Researcher: The target is an antibiotic biosynthesis monooxygenase from Eubacteriales, or possibly one domain of it, and the binder is a nanobody.

The target's sequence is: MKAITFGILESKDGSEEALIKLIHEHMDAVKQQPGLKEGYVARAKGSPNKFLVASVWENEEAQQAAMVKLSGEPGAARNFLEMMQVLKGQPDFGNYLVESISKTPSE

The starting nanobody is: EVQLVESGGGLVQPGGSLRLSCAASGFTPKVSFMAWFRQAPGKEREFVAESDISGDTNYGASVVGRFTMSRDDSKNTVYLQMNSLRAEDTAVYYCAALTPNPNNGFYAYWGQGTLVTVSS

This is the structural model for those sequences.
């Protein structure tokens, strides 16, 4: 069963470039974790300081192992704490189990 | 409800020592990544010390050999022992935590800070 890590991150005014840099540094660590299928970083169309971050994992076990590994690495945890300093408030981050997948009809 | 409260700041002469405390409530520091940061007036925030969930510590280059971070799990408190203090150590010191959340993610928390002034 696939799993998704999803978050909405909103920077303080004037900190959007600092935030996106820190997000990319975090994703550099995430992309090295076993079982990652794909990751997304997207900017909100109407809010230049608001970003969507998502990671799709092949299963829950891979997602959990990645979260444990990343929280224990000195550089990654420090980077995450610094990211929180440029945010307006707590990030809305969570882990989700995929209930269903809808695809366009095959061509 | 999670709180981090720093204490132990004050005025000290160069070469002196202080011990900062960070009392945690609403979570267990033993299972959390814990860190100290500092910010001097007009400067960017600087990493000081960290302790991962295994208890391993790392220090910023400007404080290594002078500062020691430790934990007291019976009091849910982390400490920063600061020795051989210098004028450049003058700053507001912040405690920070990265704690597990109910959705297998993490929350980040910051204390309000404690002022350390090193003055001759």
């Amino acid at each position: 069963m696939k799993a998704i890590t999803f978050g909405i991150l909103e920077s303080k005014d004037g900190s959007e470039e600092a935030l996106i840099k820190l997000i990319h540094e975090h994703m550099d660590a995430v992309k090295q974790q076993p079982g990652l299928k794909e990751g997304y970083v997207a900017r909100a169309k109407g809010s230049p300081n608001k970003f969507l971050v998502a990671s799709v994992w092949e299963n829950e076990e891979a997602q959990q192992a990645a979260m444990v590994k990343l929280s224990g690495e000195p550089g990654a945890a420090r980077n995450f704490l610094e990211m929180m300093q440029v945010l307006k408030g707590q990030p809305d981050f969570g882990n989700y189990l995929v209930e269903s997948i809808s695809k366009t009809p095959s061509e | 409800e999670v709180q981090l409260v720093e204490s132990g700041g004050g005025l000290v002469q160069p070469g002196g020592s202080l011990r900062l405390s960070c009392a945690a409530s609403g979570f267990t520091p033993k299972v959390s990544f814990m860190a100290w940061f500092r910010q001097a007036p007009g400067k960017e925030r600087e990493f000081v010390a960290e302790s991962d969930i295994s208890g391993d510590t790392n220090y910023g280059a400007s404080v290594v050999g002078r500062f020691t971070m430790s934990r007291d799990d019976s009091k849910n408190t982390v400490y920063l022992q600061m020795n051989s203090l210098r004028a450049e150590d003058t700053a507001v010191y912040y405690c920070a935590a990265l704690t597990p959340n109910p959705n297998n993610g993490f929350y980040a928390y910051w204390g309000q800070g404690t002022l350390v002034t090193v003055s001759s």

Where is the site?

Modeller: Mainly on the target's helical stretches between Q64 and Q85, with the intervening E73–G75 loop and the strand at F93–N95. Numbering is sequential along each chain, not an antibody scheme. Every structure and binding effect here is a computational prediction, not a measurement. The start, our first baseline, has no reliable pose.

Researcher: Take F33P, in the nanobody's CDR1, with no contacts to go on. Which binds more tightly, mutant or baseline?

Modeller: The baseline is predicted to, so it stays. Neither has a dependable pose, leaving no contacts to explain the difference.

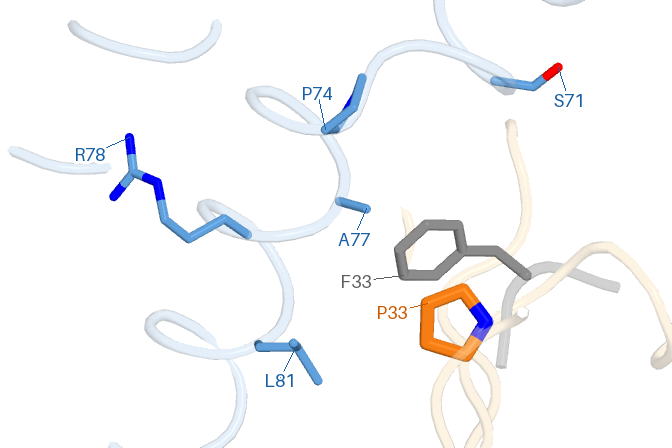
F33P near target S71, P74, A77, R78 and L81, with the old side chain gray, the new one orange and target residues blue. Each close-up shows one of several predicted models, with close polar atoms joined by dashes; some don't hold up in repeat predictions, and the text doesn't count them.

Researcher: Next is L98V+P100I in CDR3, again without established contacts. I'm deciding whether to order it. Better or worse?

Modeller: Better; predicted binding improves, and this becomes the baseline. A pose emerges, with binder V98 against target A77, F80 and L81, and binder I100 against M67, V68 and S71. Branched hydrophobic side chains probably suit this largely nonpolar helical surface, though neither change can take the credit alone.

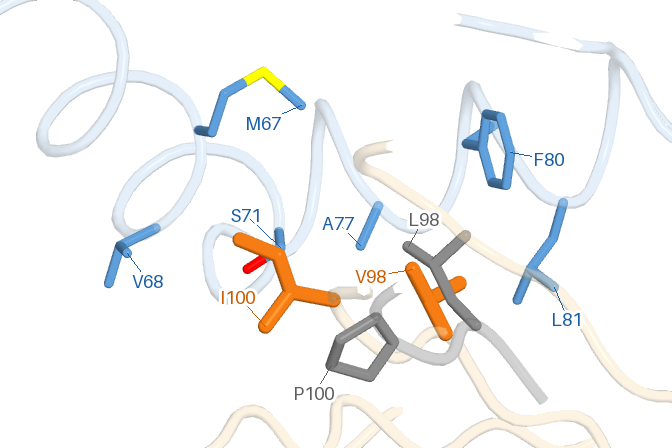
L98V+P100I with target M67, V68, S71, A77, F80 and L81.

Researcher: Binder A108 in CDR3 rests on target F80 and M84, and its backbone hydrogen-bonds to Q90. Is A108H worse at binding?

Modeller: Yes, it is predicted to be worse, and we keep alanine. The pose becomes uncertain. Histidine may be too bulky and polar for that nonpolar spot.

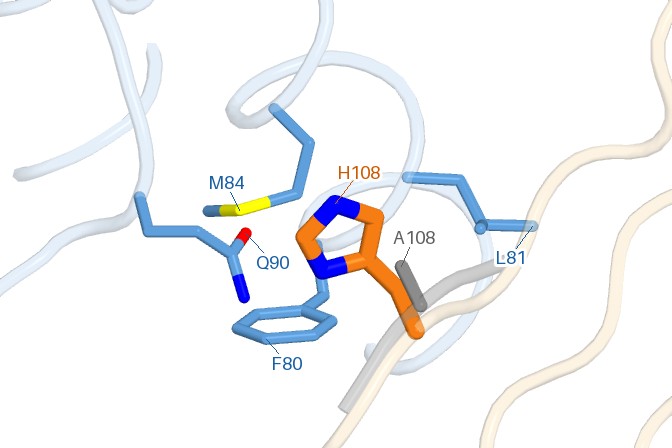
A108H with target F80, L81, M84 and Q90.

Researcher: Binder V98 sits against target A77, F80 and L81. Would V98A count as affinity-maturing?

Modeller: No, it sharply erodes predicted affinity, so valine stays. No convincing pose remains. Losing valine's methyl groups probably leaves a gap in the hydrophobic packing.

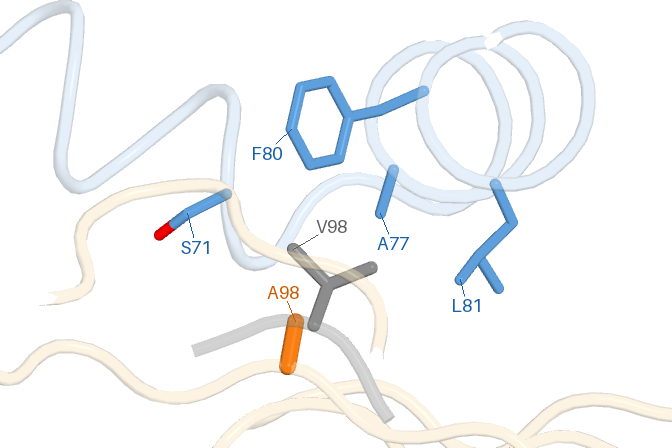
V98A laid onto the earlier design's pose, with target S71, A77, F80 and L81.

Researcher: Binder F33 now contacts target P74, A77, R78 and L81. Would you expect F33A to destabilise the complex?

Modeller: No, predicted stability stays about the same, as does the baseline. Alanine only grazes A77. Binder F37 gains contact with Q85, while E50 loses P74, I100 loses V68 and F106 loses M67. Despite its contacts, the ring seems dispensable.

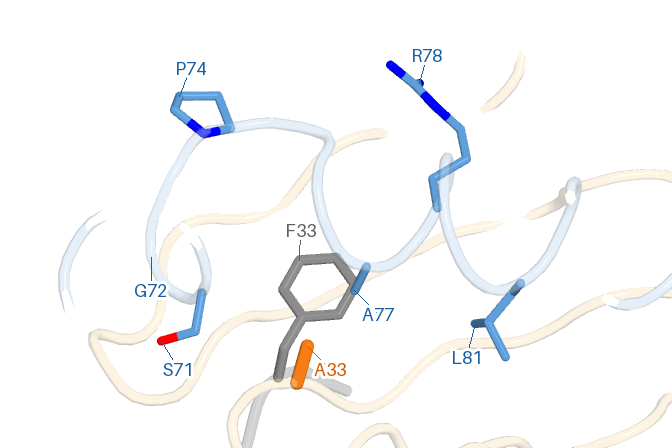
F33A with target S71, G72, P74, A77, R78 and L81.

Researcher: In CDR2, binder D52 only brushes target G72 and P74. Weaker or stronger with D52Q?

Modeller: Neither, by prediction, so it isn't kept. The longer glutamine lies against P74, but binder I53 loses contact with G72, perhaps an even trade.

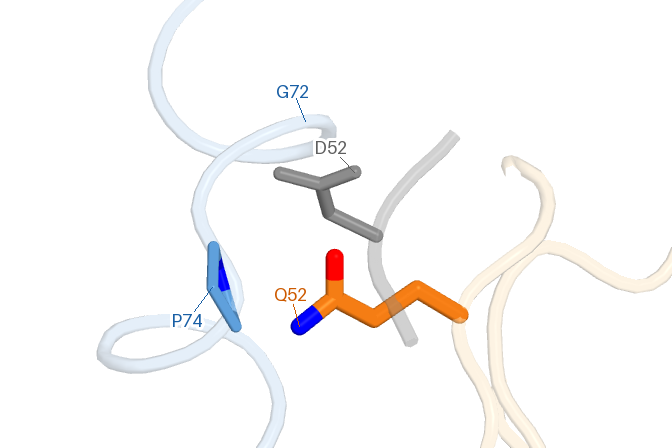
D52Q with target G72 and P74.

Researcher: Now D52L+F106V+Y107Q. Binder D52 brushes the target loop. In CDR3, F106 contacts target M67, L70, S71 and F80, and Y107 skims F80 and Q90. Which binds more tightly?

Modeller: The baseline, in the prediction, and it stays. The mutant has no trustworthy pose. Shrinking the well-packed F106 is a plausible cause, but it can't be separated from the other changes.

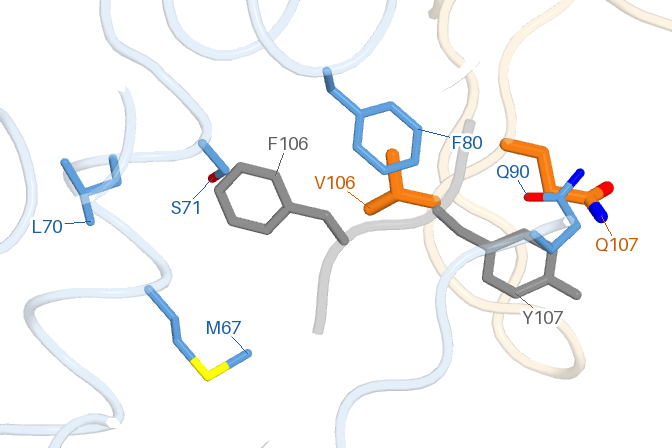
F106V+Y107Q from this mutant, with target M67, L70, S71, F80 and Q90.

Researcher: What about T57L+N58L+Y107G? In CDR2, binder T57 has no consistent contact and N58 grazes target P74; Y107 skims F80 and Q90. For an order, is it better or worse?

Modeller: Worse; predicted binding drops, so we discard it. The pose is no longer reliable, which those sparse contacts don't explain. Glycine might loosen CDR3, but that is conjecture.

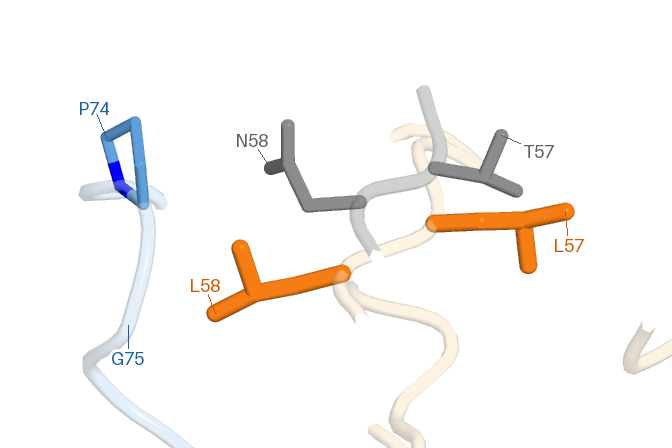
T57L+N58L from this mutant, with target P74 and G75.

Researcher: Binder F106 lies against target M67, L70, S71 and F80. Is F106W worse than the baseline?

Modeller: No, it is predicted to bind far better and becomes the baseline. Tryptophan keeps those contacts, reaches H26 and A76, and hydrogen-bonds to the backbone of M67. Binder F33 also gains G72 and E73. The larger ring probably fills the space more fully, and its NH offers a donor that phenylalanine lacks.

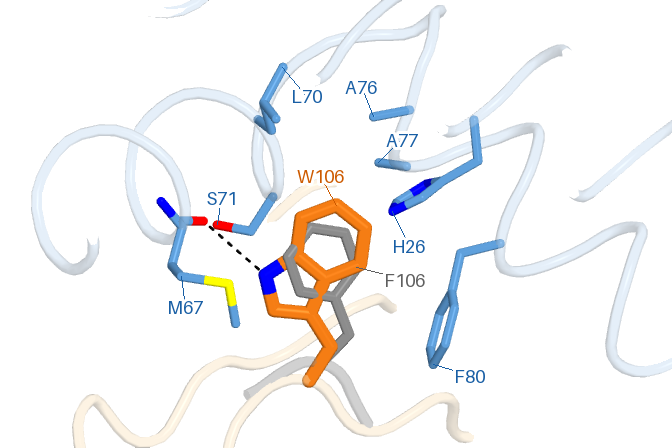
F106W with target H26, M67, L70, S71, A76, A77 and F80.

Researcher: Binder S54 in CDR2 has no lasting contact with the target. Would S54L mature affinity?

Modeller: No, predicted affinity stays flat, and serine remains. Leucine finds no steady partner either, so the added hydrophobic surface presumably goes unused.

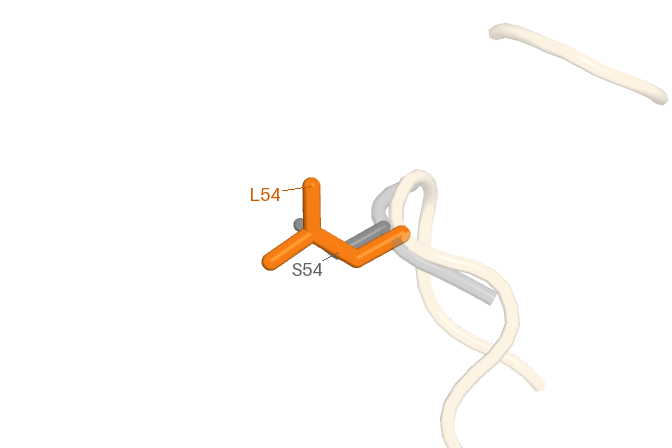
S54L, with no target residue close enough to be drawn.

Researcher: Consider F33P+D52N+P102R. Binder F33 contacts target G72, E73, P74, A77, R78 and L81. D52 brushes G72 and P74, and P102 in CDR3 grazes N95. Would this destabilise the complex?

Modeller: No, computed stability is about the same, so the baseline holds. P33 rests on target S71 and A77, N52 still only brushes the loop, and R102 has no steady partner. Binder E50 trades its P74 contact and R78 salt bridge for contact with G75 and hydrogen bonds to the G75 and R78 backbones, while I100 loses V68. Gains and losses may cancel.

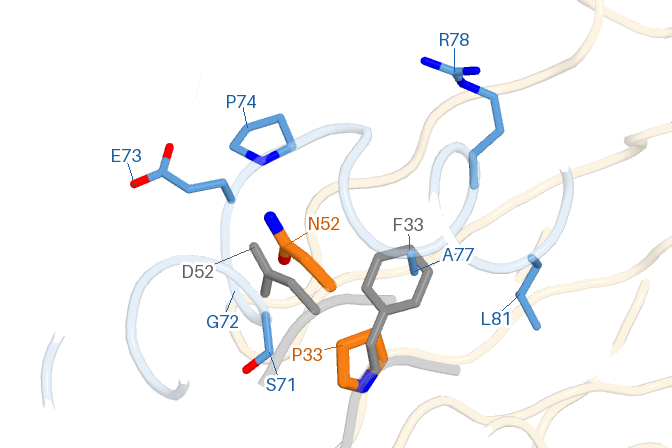
F33P+D52N from this mutant, with target S71, G72, E73, P74, A77, R78 and L81.

Researcher: From the same baseline, take F33P+D52N+Y107E. Binder F33 and D52 start with those same contacts, and Y107 skims target F80 and Q90. Weaker or stronger?

Modeller: Stronger, by prediction, and all three changes carry forward. P33 again meets S71 and A77, and E50 rearranges as before. N52 now sits against target G72 and hydrogen-bonds to its backbone, while E107 just grazes F80 and binder W106 loses H26. Asparagine can donate to a backbone carbonyl where aspartate cannot, which may help. But the previous mutant also has F33P+D52N, so the difference could lie in adding E107 or keeping P102.

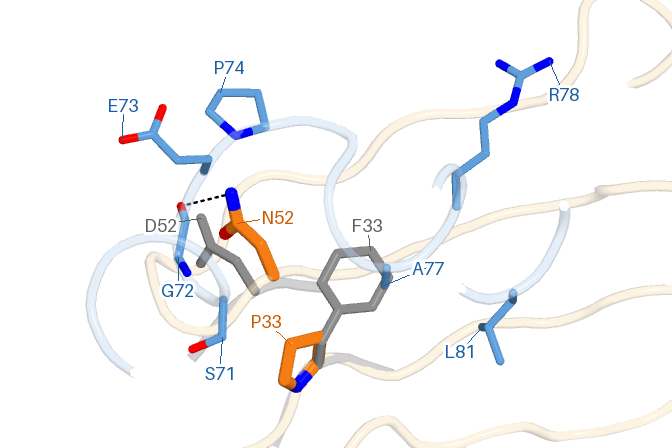
F33P+D52N from this mutant, with target S71, G72, E73, P74, A77, R78 and L81.

Researcher: Binder K30 in CDR1 makes no regular target contact. Which binds more tightly, K30S or the baseline?

Modeller: Neither; they look equivalent in the prediction, and lysine stays. Serine makes no regular contact either, so the position probably lies outside the interface.

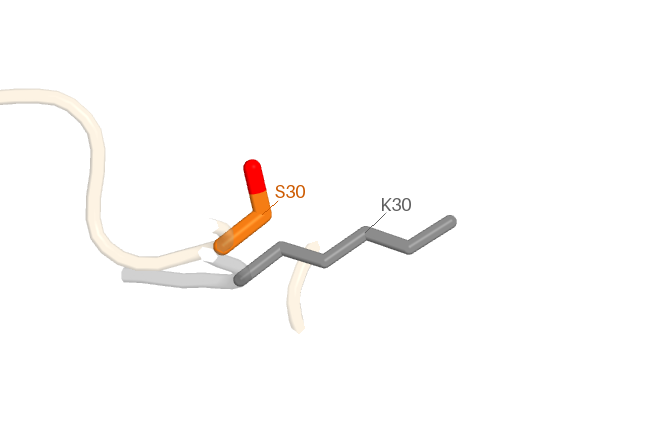
K30S, with no target residue near enough to be drawn.

Researcher: Should I order I53T+N103A? Binder I53 in CDR2 leans on target G72, and N103 in CDR3 forms a backbone-to-backbone hydrogen bond with N95.

Modeller: Predicted binding is about the same, so the baseline is unchanged. T53 lies against target S71 and hydrogen-bonds to its side chain and to the S71 and G72 backbones. Binder S54 gains G72, but P102 loses its backbone bond to Q64. A103 keeps the N95 bond, which needs no particular side chain. The new hydrogen bonds may merely replace bonds to water.

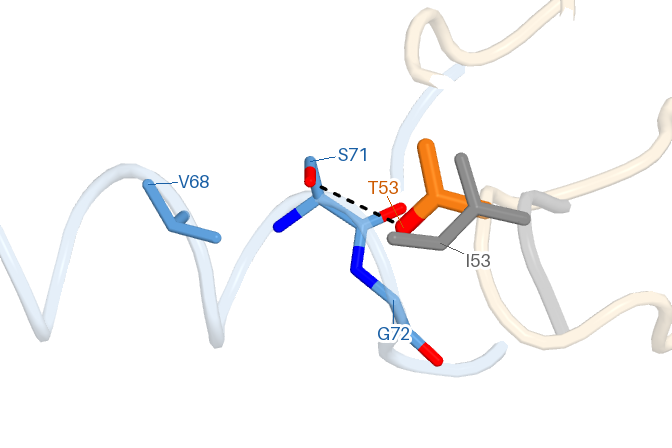
I53T from this mutant, with target V68, S71 and G72.

Researcher: Binder N58 now just brushes target G75. Is N58I worse at binding?

Modeller: No, it is predicted to be better, and becomes the baseline. Isoleucine settles against target P74, whose nonpolar ring probably suits it. Leucine here belongs to a losing mutant, but with other changes and an earlier baseline, so the two aren't directly comparable.

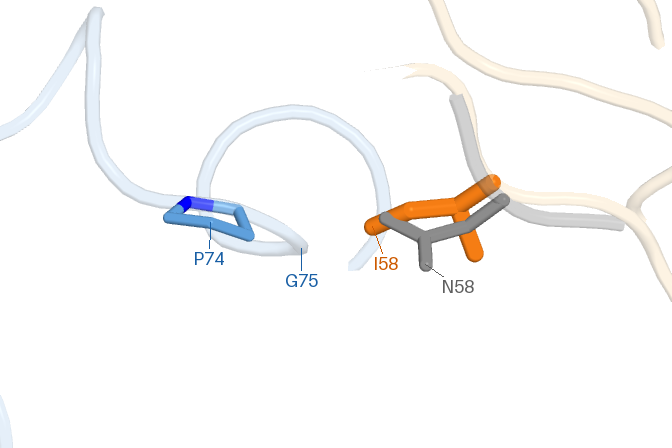
N58I with target P74 and G75.

Researcher: Take A35Q+V98Y+G105D. Binder A35 in CDR1 grazes target L81, V98 sits against A77, F80 and L81, and G105 in CDR3 brushes M67 and N95. Is that affinity-maturing?

Modeller: No, predicted affinity falls steeply, and we drop it. There is no dependable pose. Tyrosine may overfill the space that alanine seems to underfill, although the larger polar residues at 35 and 105 could also be responsible.

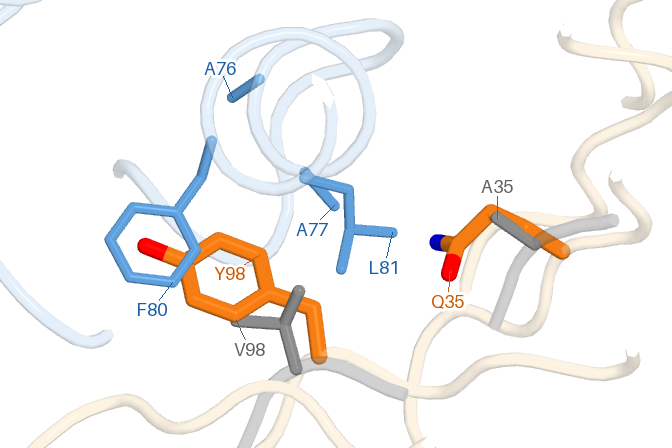
A35Q+V98Y from this mutant, with target A76, A77, F80 and L81.

Researcher: In CDR2, binder S54 now grazes target G72 and D56 rests on P74. Would S54D+D56Q destabilise the complex?

Modeller: No, modelled stability stays about the same, so neither is kept. D54 still grazes G72, and Q56 only skims P74. These peripheral positions seem to tolerate polar swaps.

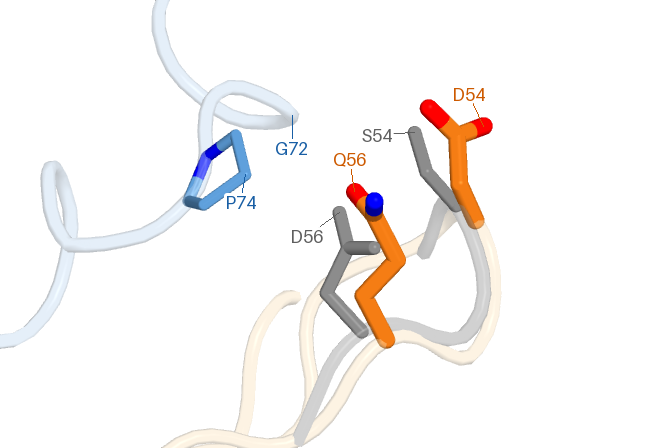
S54D+D56Q with target G72 and P74.

Researcher: Which design comes out best overall?

Modeller: The one carrying F33P+D52N+N58I+L98V+P100I+F106W+Y107E. It has a confident modelled interface and is predicted to bind far better than the start.

Its sequence is: EVQLVESGGGLVQPGGSLRLSCAASGFTPKVSPMAWFRQAPGKEREFVAESNISGDTIYGASVVGRFTMSRDDSKNTVYLQMNSLRAEDTAVYYCAAVTINPNNGWEAYWGQGTLVTVSS

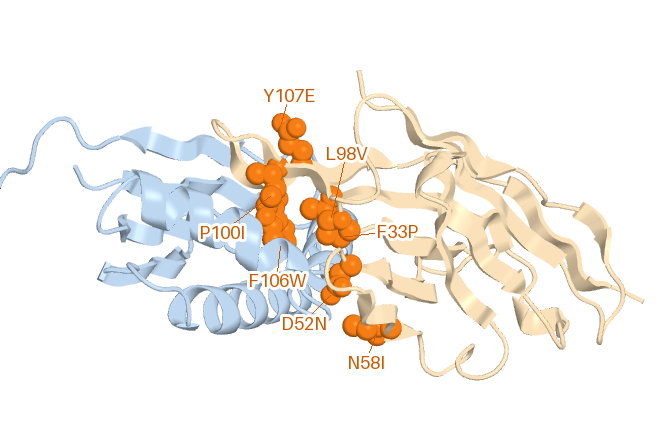
The whole final complex, with the target pale blue, the binder pale orange and side chains that differ from the start as orange spheres.

Researcher: So what does this target want from a binder?

Modeller: The predictions favor a closely fitted hydrophobic CDR3 against the target's helices. That means valine at binder 98 against A77, F80 and L81, isoleucine at 100 against M67 and V68, and a small alanine at 108 against F80. Tryptophan at 106 gives the clearest single gain, covering L70, S71, A76 and F80 and bonding to the M67 backbone.

Around that core, the favored design has binder I58 against target P74, a compact P33 against S71 and A77, and polar E50 and N52 bonding to target backbone at G75, R78 and G72. The backbone of binder P102 and N103 engages Q64 and N95, while framework F37, R45, F47 and W110 cover the stretch from R78 to Q85.

The predictions argue against shrinking 98 or putting histidine at 108. Less certainly, since these come in combinations, they disfavor a bulky 98 or a smaller 106. The swaps tried at 30, 53, 54, 56 and 103 bring no predicted gain, even where they add hydrogen bonds.